# Side-chain recognition between a nanobody and MntA

The target was the protein adenylyltransferase MntA from Shewanella oneidensis: MQQLNENKIIKLLRDNIPKLQLIYLFGSYSQGTQHRNSDIDIAVLAADTLDNIARWELAQKLASALDSDVDLVDLRSASTVLCQQVVTQGKQLWGTQQDDELFAVKTISMYQHLQAERQAIIDDVMANTAAKAHRGESL

The starting binder was a 116-residue nanobody: QLQLVESGGGLVQAGGSMRLSCAASGSISTYIMGWHRQAPGKQRELVAAIIYGATLYDDSVKGRFTISRDNTKNTVYLQMNSLKVEDTAVYYCARASRYSGYFDYWGQGTQVTVSS

Backbone model:
């Protein structure tokens, strides 16, 4: 099992992200399934969306400091599916319990809405496919 | 098998108030508890949710509705003030685990009808 220097991650992120609210570890390192070549998957939430170039540069600083590949995710701009993964499978490294709870509730609400929209789209596609088949038979 | 039972629904005039209760057959203290509603012909929508002390509200009910809970009674409440006709719906109590990421236990619902 690879040991991860969580305090170094927290310090680097807090020093470089203004108004930081949450840090999560997710992916294989959060589940204890990491191996030598596993990426370190880190997610952050701040008051403002991180600039993409700044986020990439910070990921490179982390990778250098940790001697491992790092994937740094901004939860403010991440997909609902990815936020769901972080909420359900991630390990909170830093942030208040209240910020974590609010992020979790919001994410679960958004994910439930996404699943309802996906079901409506699937139902529409199935109805349209059935209508096409019926017209084809009538000709 | 967790059971959730809603009560407190009924008929109320617009501008009125109503308090819904949801009695759980087991502990709710570590779970996300939510109130959802479904108007006829509409999708079920989350109205309010609570985990520990954190609360979330749909924009359509902010400032009018308040979710709360009493962990010693395993009961969740929804106080609804300044009710509008568009609040007419079946209201469902639900529970989610953080780790499941879904509301996976649901009550049977209680009808709220707001008349003008």

The site was largely helical, with the target's nonpolar V87, L102, V105 and I108 lying among charged D100, E101 and K106 and polar Q84, S109 and Q112. All three binder CDR loops and part of the framework touched it.

Residues are numbered sequentially along each chain, without an antibody numbering scheme. Nothing here was measured; every structure and outcome was predicted. Each trial was compared with the baseline, the best design up to that point, and only improvements were carried forward.

## Trial 1: I32V

With I32V in place, the binder was predicted to underperform the baseline. In CDR1, valine still met the target's V105, as isoleucine had. The swap removed a little nonpolar surface, but contacts were gained elsewhere, so the setback had no clear explanation.

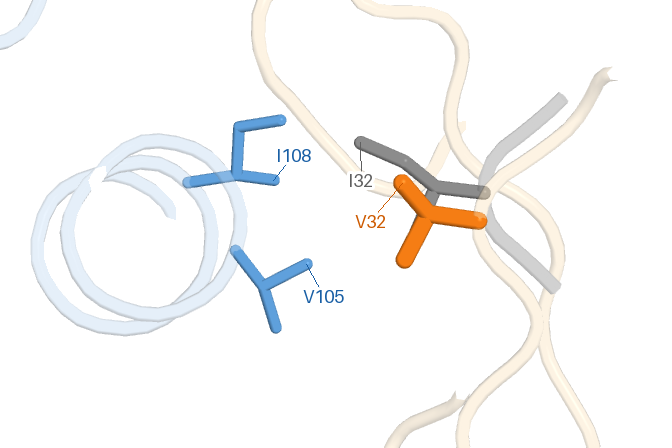
I32V beside target V105 and I108, with the old side chain gray, the new one orange and target residues blue. Here and below, any dashes link polar atoms that lie close in one sampled model; the text follows the consensus of the predictions, so the two can differ.

## Trial 2: Y99G

The computed verdict on Y99G was neutral for binding. This CDR3 position only grazed the target's T88 as either tyrosine or glycine, suggesting that the ring contributed little.

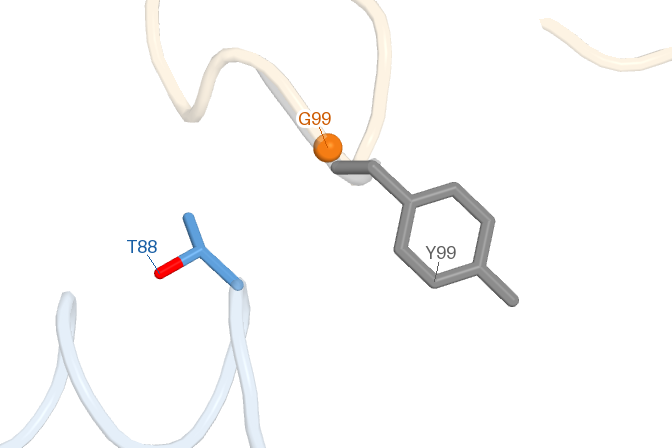
Y99G beside target T88.

## Trial 3: L56Y

When L56Y was applied, predicted binding stayed about the same. Leucine in CDR2 rested against the target's V105 and K106, and tyrosine also reached S109. The neighboring binder backbone gained hydrogen bonds to target E101, while binder I32 and F103 lost nonpolar contacts, perhaps cancelling the gains.

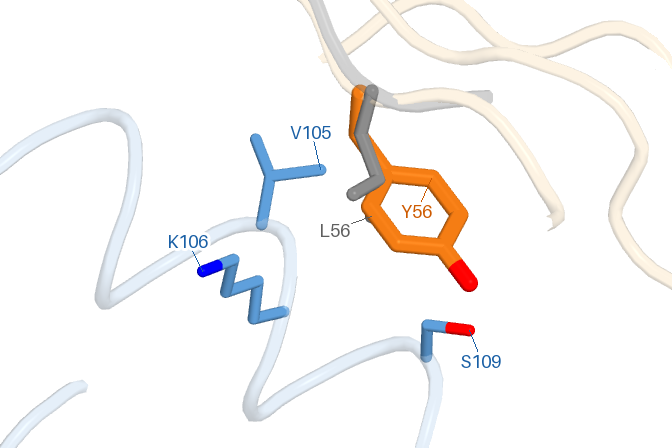
L56Y with target V105, K106 and S109.

## Trial 4: I32F, L56I and Y102H

Modelling placed the combination of I32F, L56I and Y102H below the baseline. Previously, binder I32 and L56 had shared the target's V105, while Y102 in CDR3 brushed target I108. The variant could not be positioned reliably, and no single swap could be blamed.

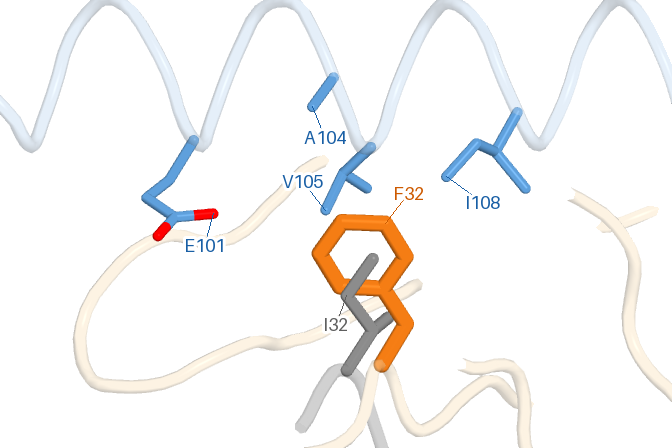
I32F with target E101, A104, V105 and I108.

## Trial 5: S97L and R98L

For the variant carrying S97L and R98L, predicted binding was far weaker than the baseline's. In CDR3, S97 had scarcely reached the target's I108. R98, however, had formed a salt bridge with target D100, hydrogen-bonded to the V87 backbone and lain against V87 and A104. Leucine can make neither polar interaction, a plausible cost, although the swaps came together and yielded no dependable structure.

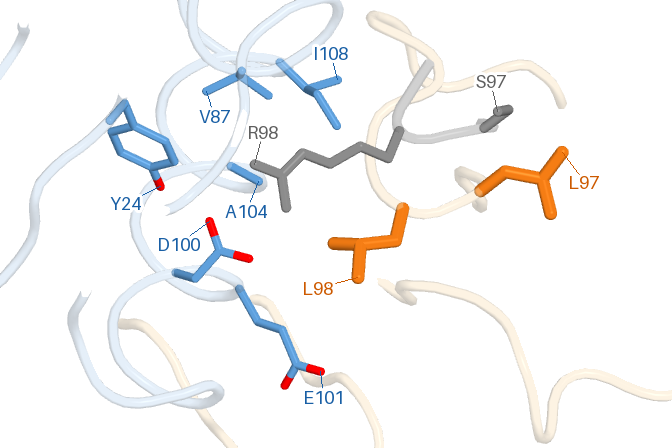
S97L and R98L with target residues including V87, D100, A104 and I108.

## Trial 6: L56V

With L56V in place, the binder matched the baseline in the prediction. Valine kept the target's V105 and K106 within reach and added S109. As with tyrosine, merely touching that serine appeared insufficient.

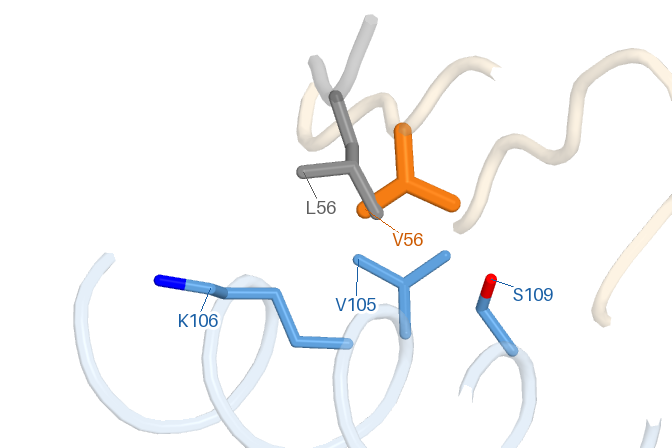
L56V with target V105, K106 and S109.

## Trial 7: L56M and F103E

Together, L56M and F103E were computed to destabilize binding. Methionine retained the target's K106 but lost V105. In CDR3, phenylalanine had touched target I108 and Q112; glutamate kept only Q112, adding a hydrogen bond to it. Reduced nonpolar contact may have outweighed that bond, but neither swap was tested alone.

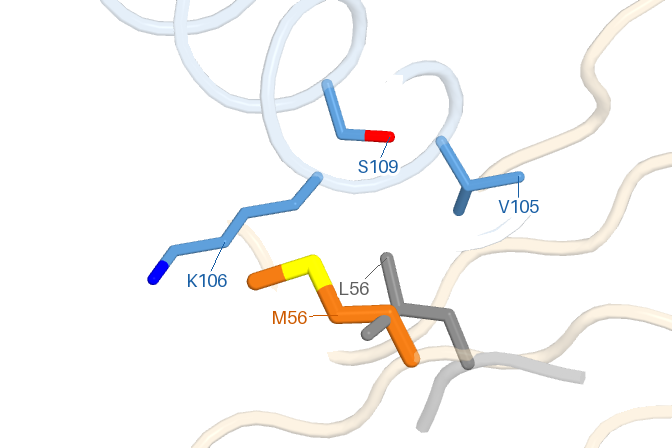
L56M with target V105, K106 and S109.

## Trial 8: L56D and Y99G

When L56D and Y99G were applied, predicted binding strengthened, and both entered the baseline. Aspartate preserved contact with the target's V105 and K106 while adding a salt bridge to K106 and a hydrogen bond to S109. Binder position 99 still only skimmed target T88.

Because Y99G alone had been neutral, the gain pointed to L56D. Its carboxylate probably suited the neighboring amine and hydroxyl as the uncharged side chains had not.

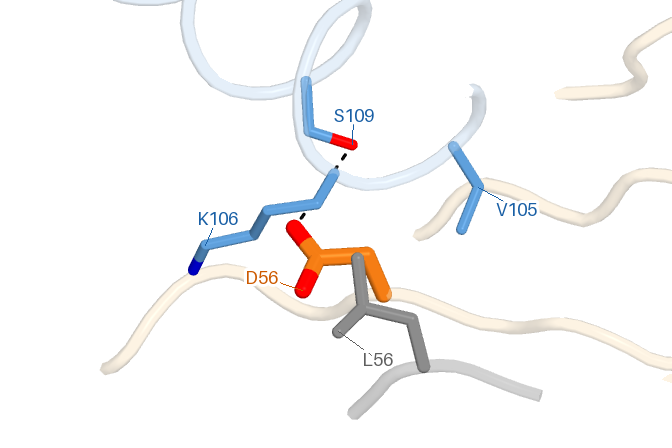
L56D with target V105, K106 and S109.

## Trial 9: G53N, R98H and F103N

Modelling put G53N, R98H and F103N together level with the baseline. Position 53 in CDR2 remained marginal to the target's E101. Histidine gave up arginine's links to target V87 and D100, while N103 replaced ring contact with a hydrogen bond to target Q112. Framework L46 gained a backbone hydrogen bond to target H113. Such gains may have compensated, but the contacts did not settle why losing arginine was tolerated.

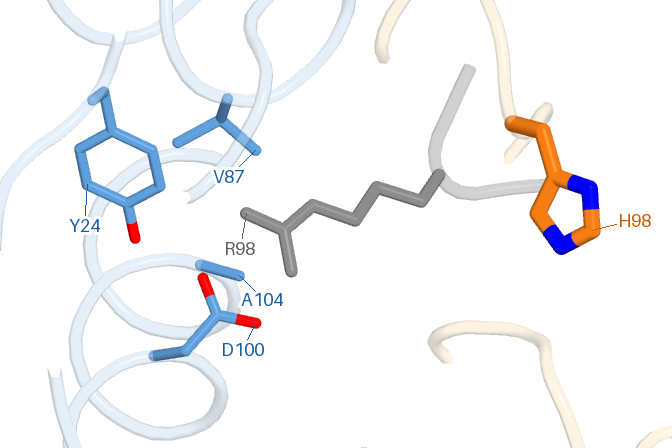
R98H with target Y24, V87, D100 and A104.

## Trial 10: R98N and G99S

The variant with R98N and G99S was predicted to bind far more weakly than the baseline. No trustworthy arrangement emerged. Short, neutral asparagine could not reproduce arginine's salt bridge to target D100, though a cost from serine at the peripheral position 99 could not be excluded.

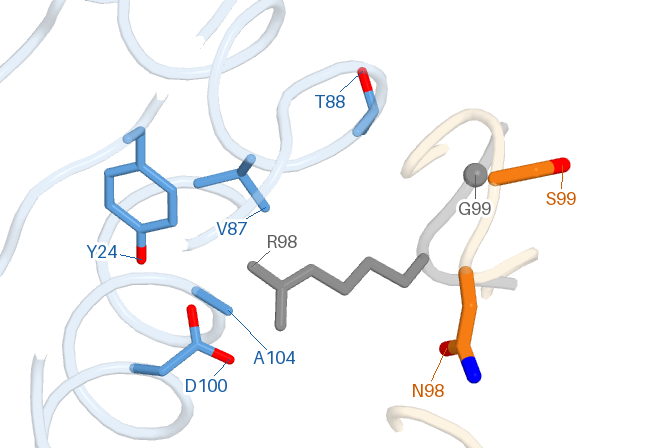
R98N and G99S with target residues including V87, T88 and D100.

## Trial 11: D56I and G99Y

With D56I and G99Y in place, the binder was expected to underperform the baseline. It shifted on the target, and isoleucine met target L102 and V105 without aspartate's bonds to K106 and S109. The restored tyrosine hardly touched target T88. Since that ring had made little difference earlier, the lost polar bonds were the likelier cause.

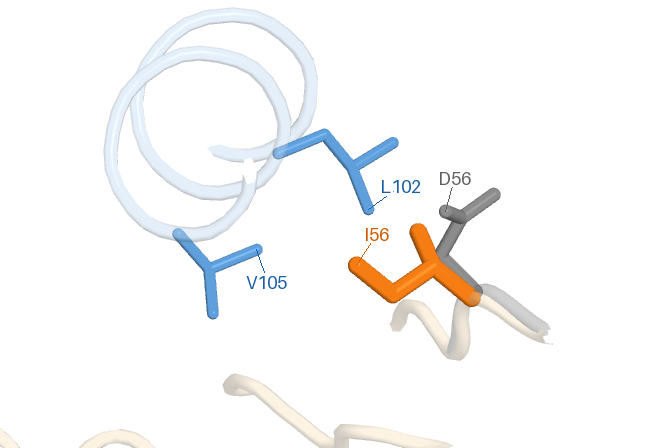
D56I with target L102 and V105, the old binder laid onto the new pose.

## Trial 12: I51L, G101I and D104N

The computed effect of I51L, G101I and D104N was stabilizing for binding, and all three were kept. In CDR3, glycine had offered a backbone hydrogen bond to the target's Q84; isoleucine instead nestled against Q84, T88, I108 and Y111. L51 in CDR2 retained contact with target E101 and V105, and binder position 104 had no steady partner before or after. The new packing at 101 was the most visible explanation, though no variant isolated it.

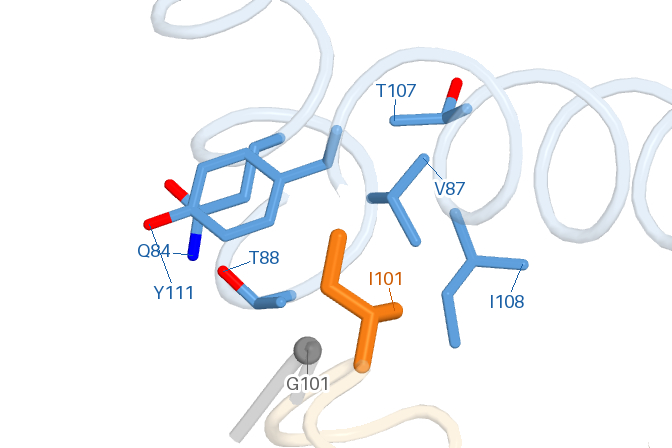
G101I with target residues including Q84, T88, I108 and Y111.

## Trial 13: R98H, G99N and F103L

When R98H, G99N and F103L were applied, predicted binding weakened sharply. The swaps removed both the arginine that engaged target V87 and D100 and the ring that met I108 and Q112, and the resulting placement was too uncertain to interpret. R98H had been tolerated in trial 9, so the accompanying swaps or the changed baseline presumably mattered.

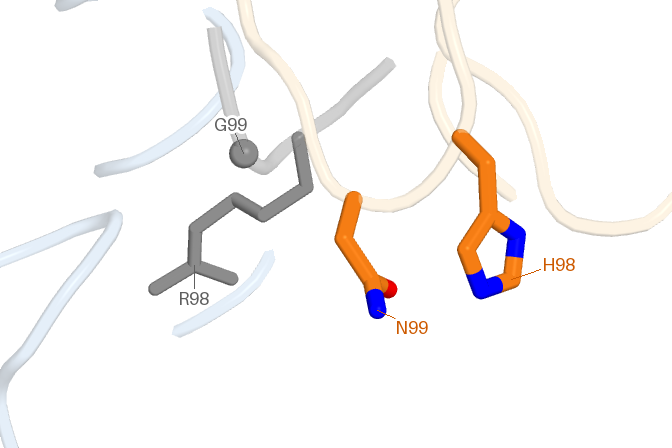
R98H and G99N, the old binder laid onto the new pose, with no target residue near enough to draw.

## Trial 14: A96L

Modelling placed A96L above the baseline, and the swap was carried forward. Alanine in CDR3 had hardly reached the target's I108, whereas leucine settled against it. The longer side chain probably covered this nonpolar surface better. Elsewhere, binder D58 gained a hydrogen bond to target H113, while L51 and I101 lost contact with target V105 and Q84, respectively.

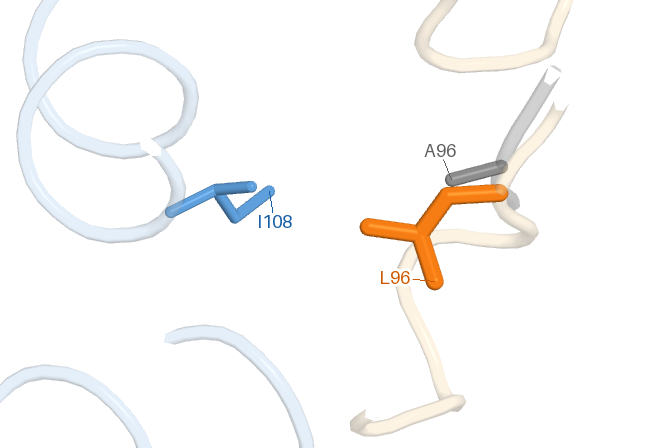
A96L beside target I108.

## Trial 15: F103Q

The F103Q variant had predicted binding on par with the baseline's. Phenylalanine had leaned on the target's Q112, while glutamine found no lasting partner. Binder I32 and L51 regained target V105 as other contacts lapsed, suggesting that the interface could adjust to losing the ring.

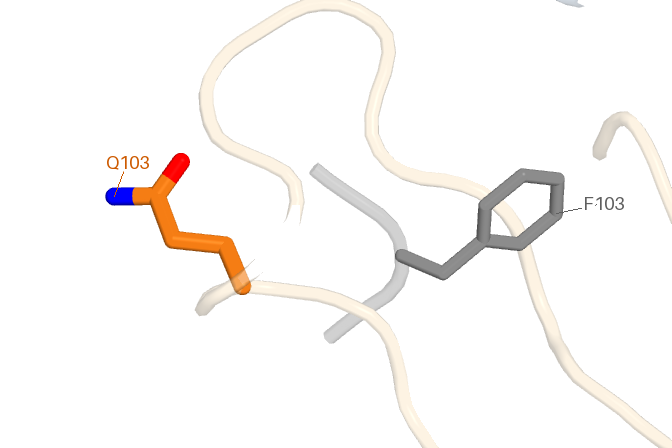
F103Q, the old binder laid onto the new pose, with no target residue near enough to draw.

## Trial 16: Y52N, A54V and T55F

With Y52N, A54V and T55F in place, the binder was predicted to fall short of the baseline. In CDR2, N52 added a hydrogen bond to the target's E101, V54 kept alanine's partners E101 and L102, and F55 only brushed L102 and V105. Nearby, binder D56 lost packing against target V105 and S109, and binder D58 lost its bond to target H113. The combined swaps may have disturbed these neighbors.

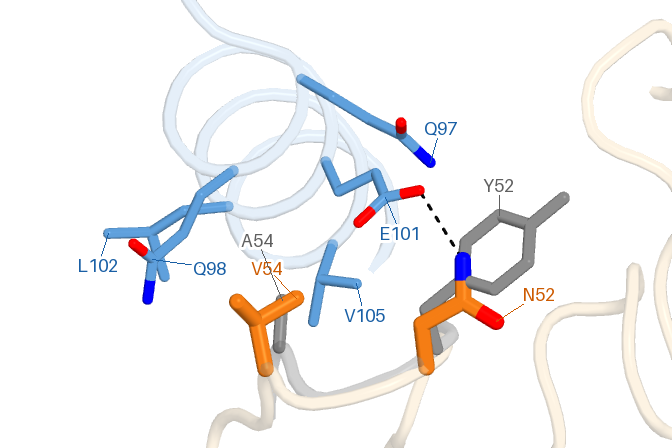
Y52N and A54V with target residues including E101, L102 and V105.

## What the target wants from a binder

The best design came from trial 14 and carried I51L, L56D, A96L, Y99G, G101I and D104N. Its interface was confidently modelled, and it was predicted to bind far better than the starting nanobody.

Final sequence: QLQLVESGGGLVQAGGSMRLSCAASGSISTYIMGWHRQAPGKQRELVAAILYGATDYDDSVKGRFTISRDNTKNTVYLQMNSLKVEDTAVYYCARLSRGSIYFNYWGQGTQVTVSS

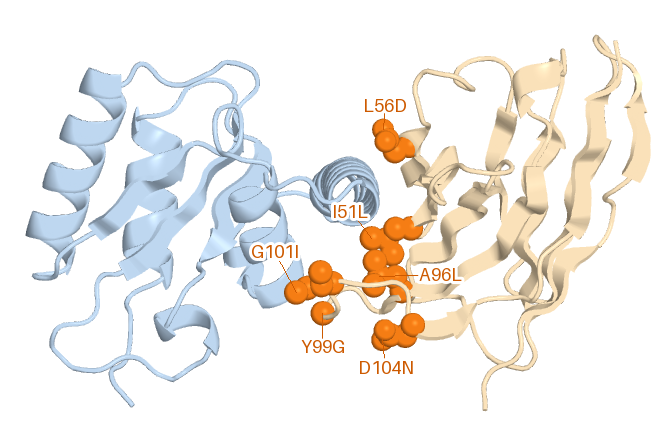
The final complex, with the target pale blue, the binder pale orange and side chains that differ from the start as orange spheres.

The predictions favored matched charges alongside nonpolar packing. Aspartate at binder position 56 complemented target K106 and S109, and arginine at 98 engaged target D100 and the V87 backbone. Aliphatic side chains suited the nonpolar surface: binder I32 and L96 met target I108, and I101, introduced with other swaps, met target Y111.

The predictions discouraged shortening binder I32 to valine, returning position 56 to a nonpolar residue, or combining Y52N, A54V and T55F. Replacing R98 was risky, accompanying large predicted losses in all but one combination. The aromatic rings at binder positions 99 and 103 appeared dispensable, since Y99G and F103Q each left predicted binding about the same.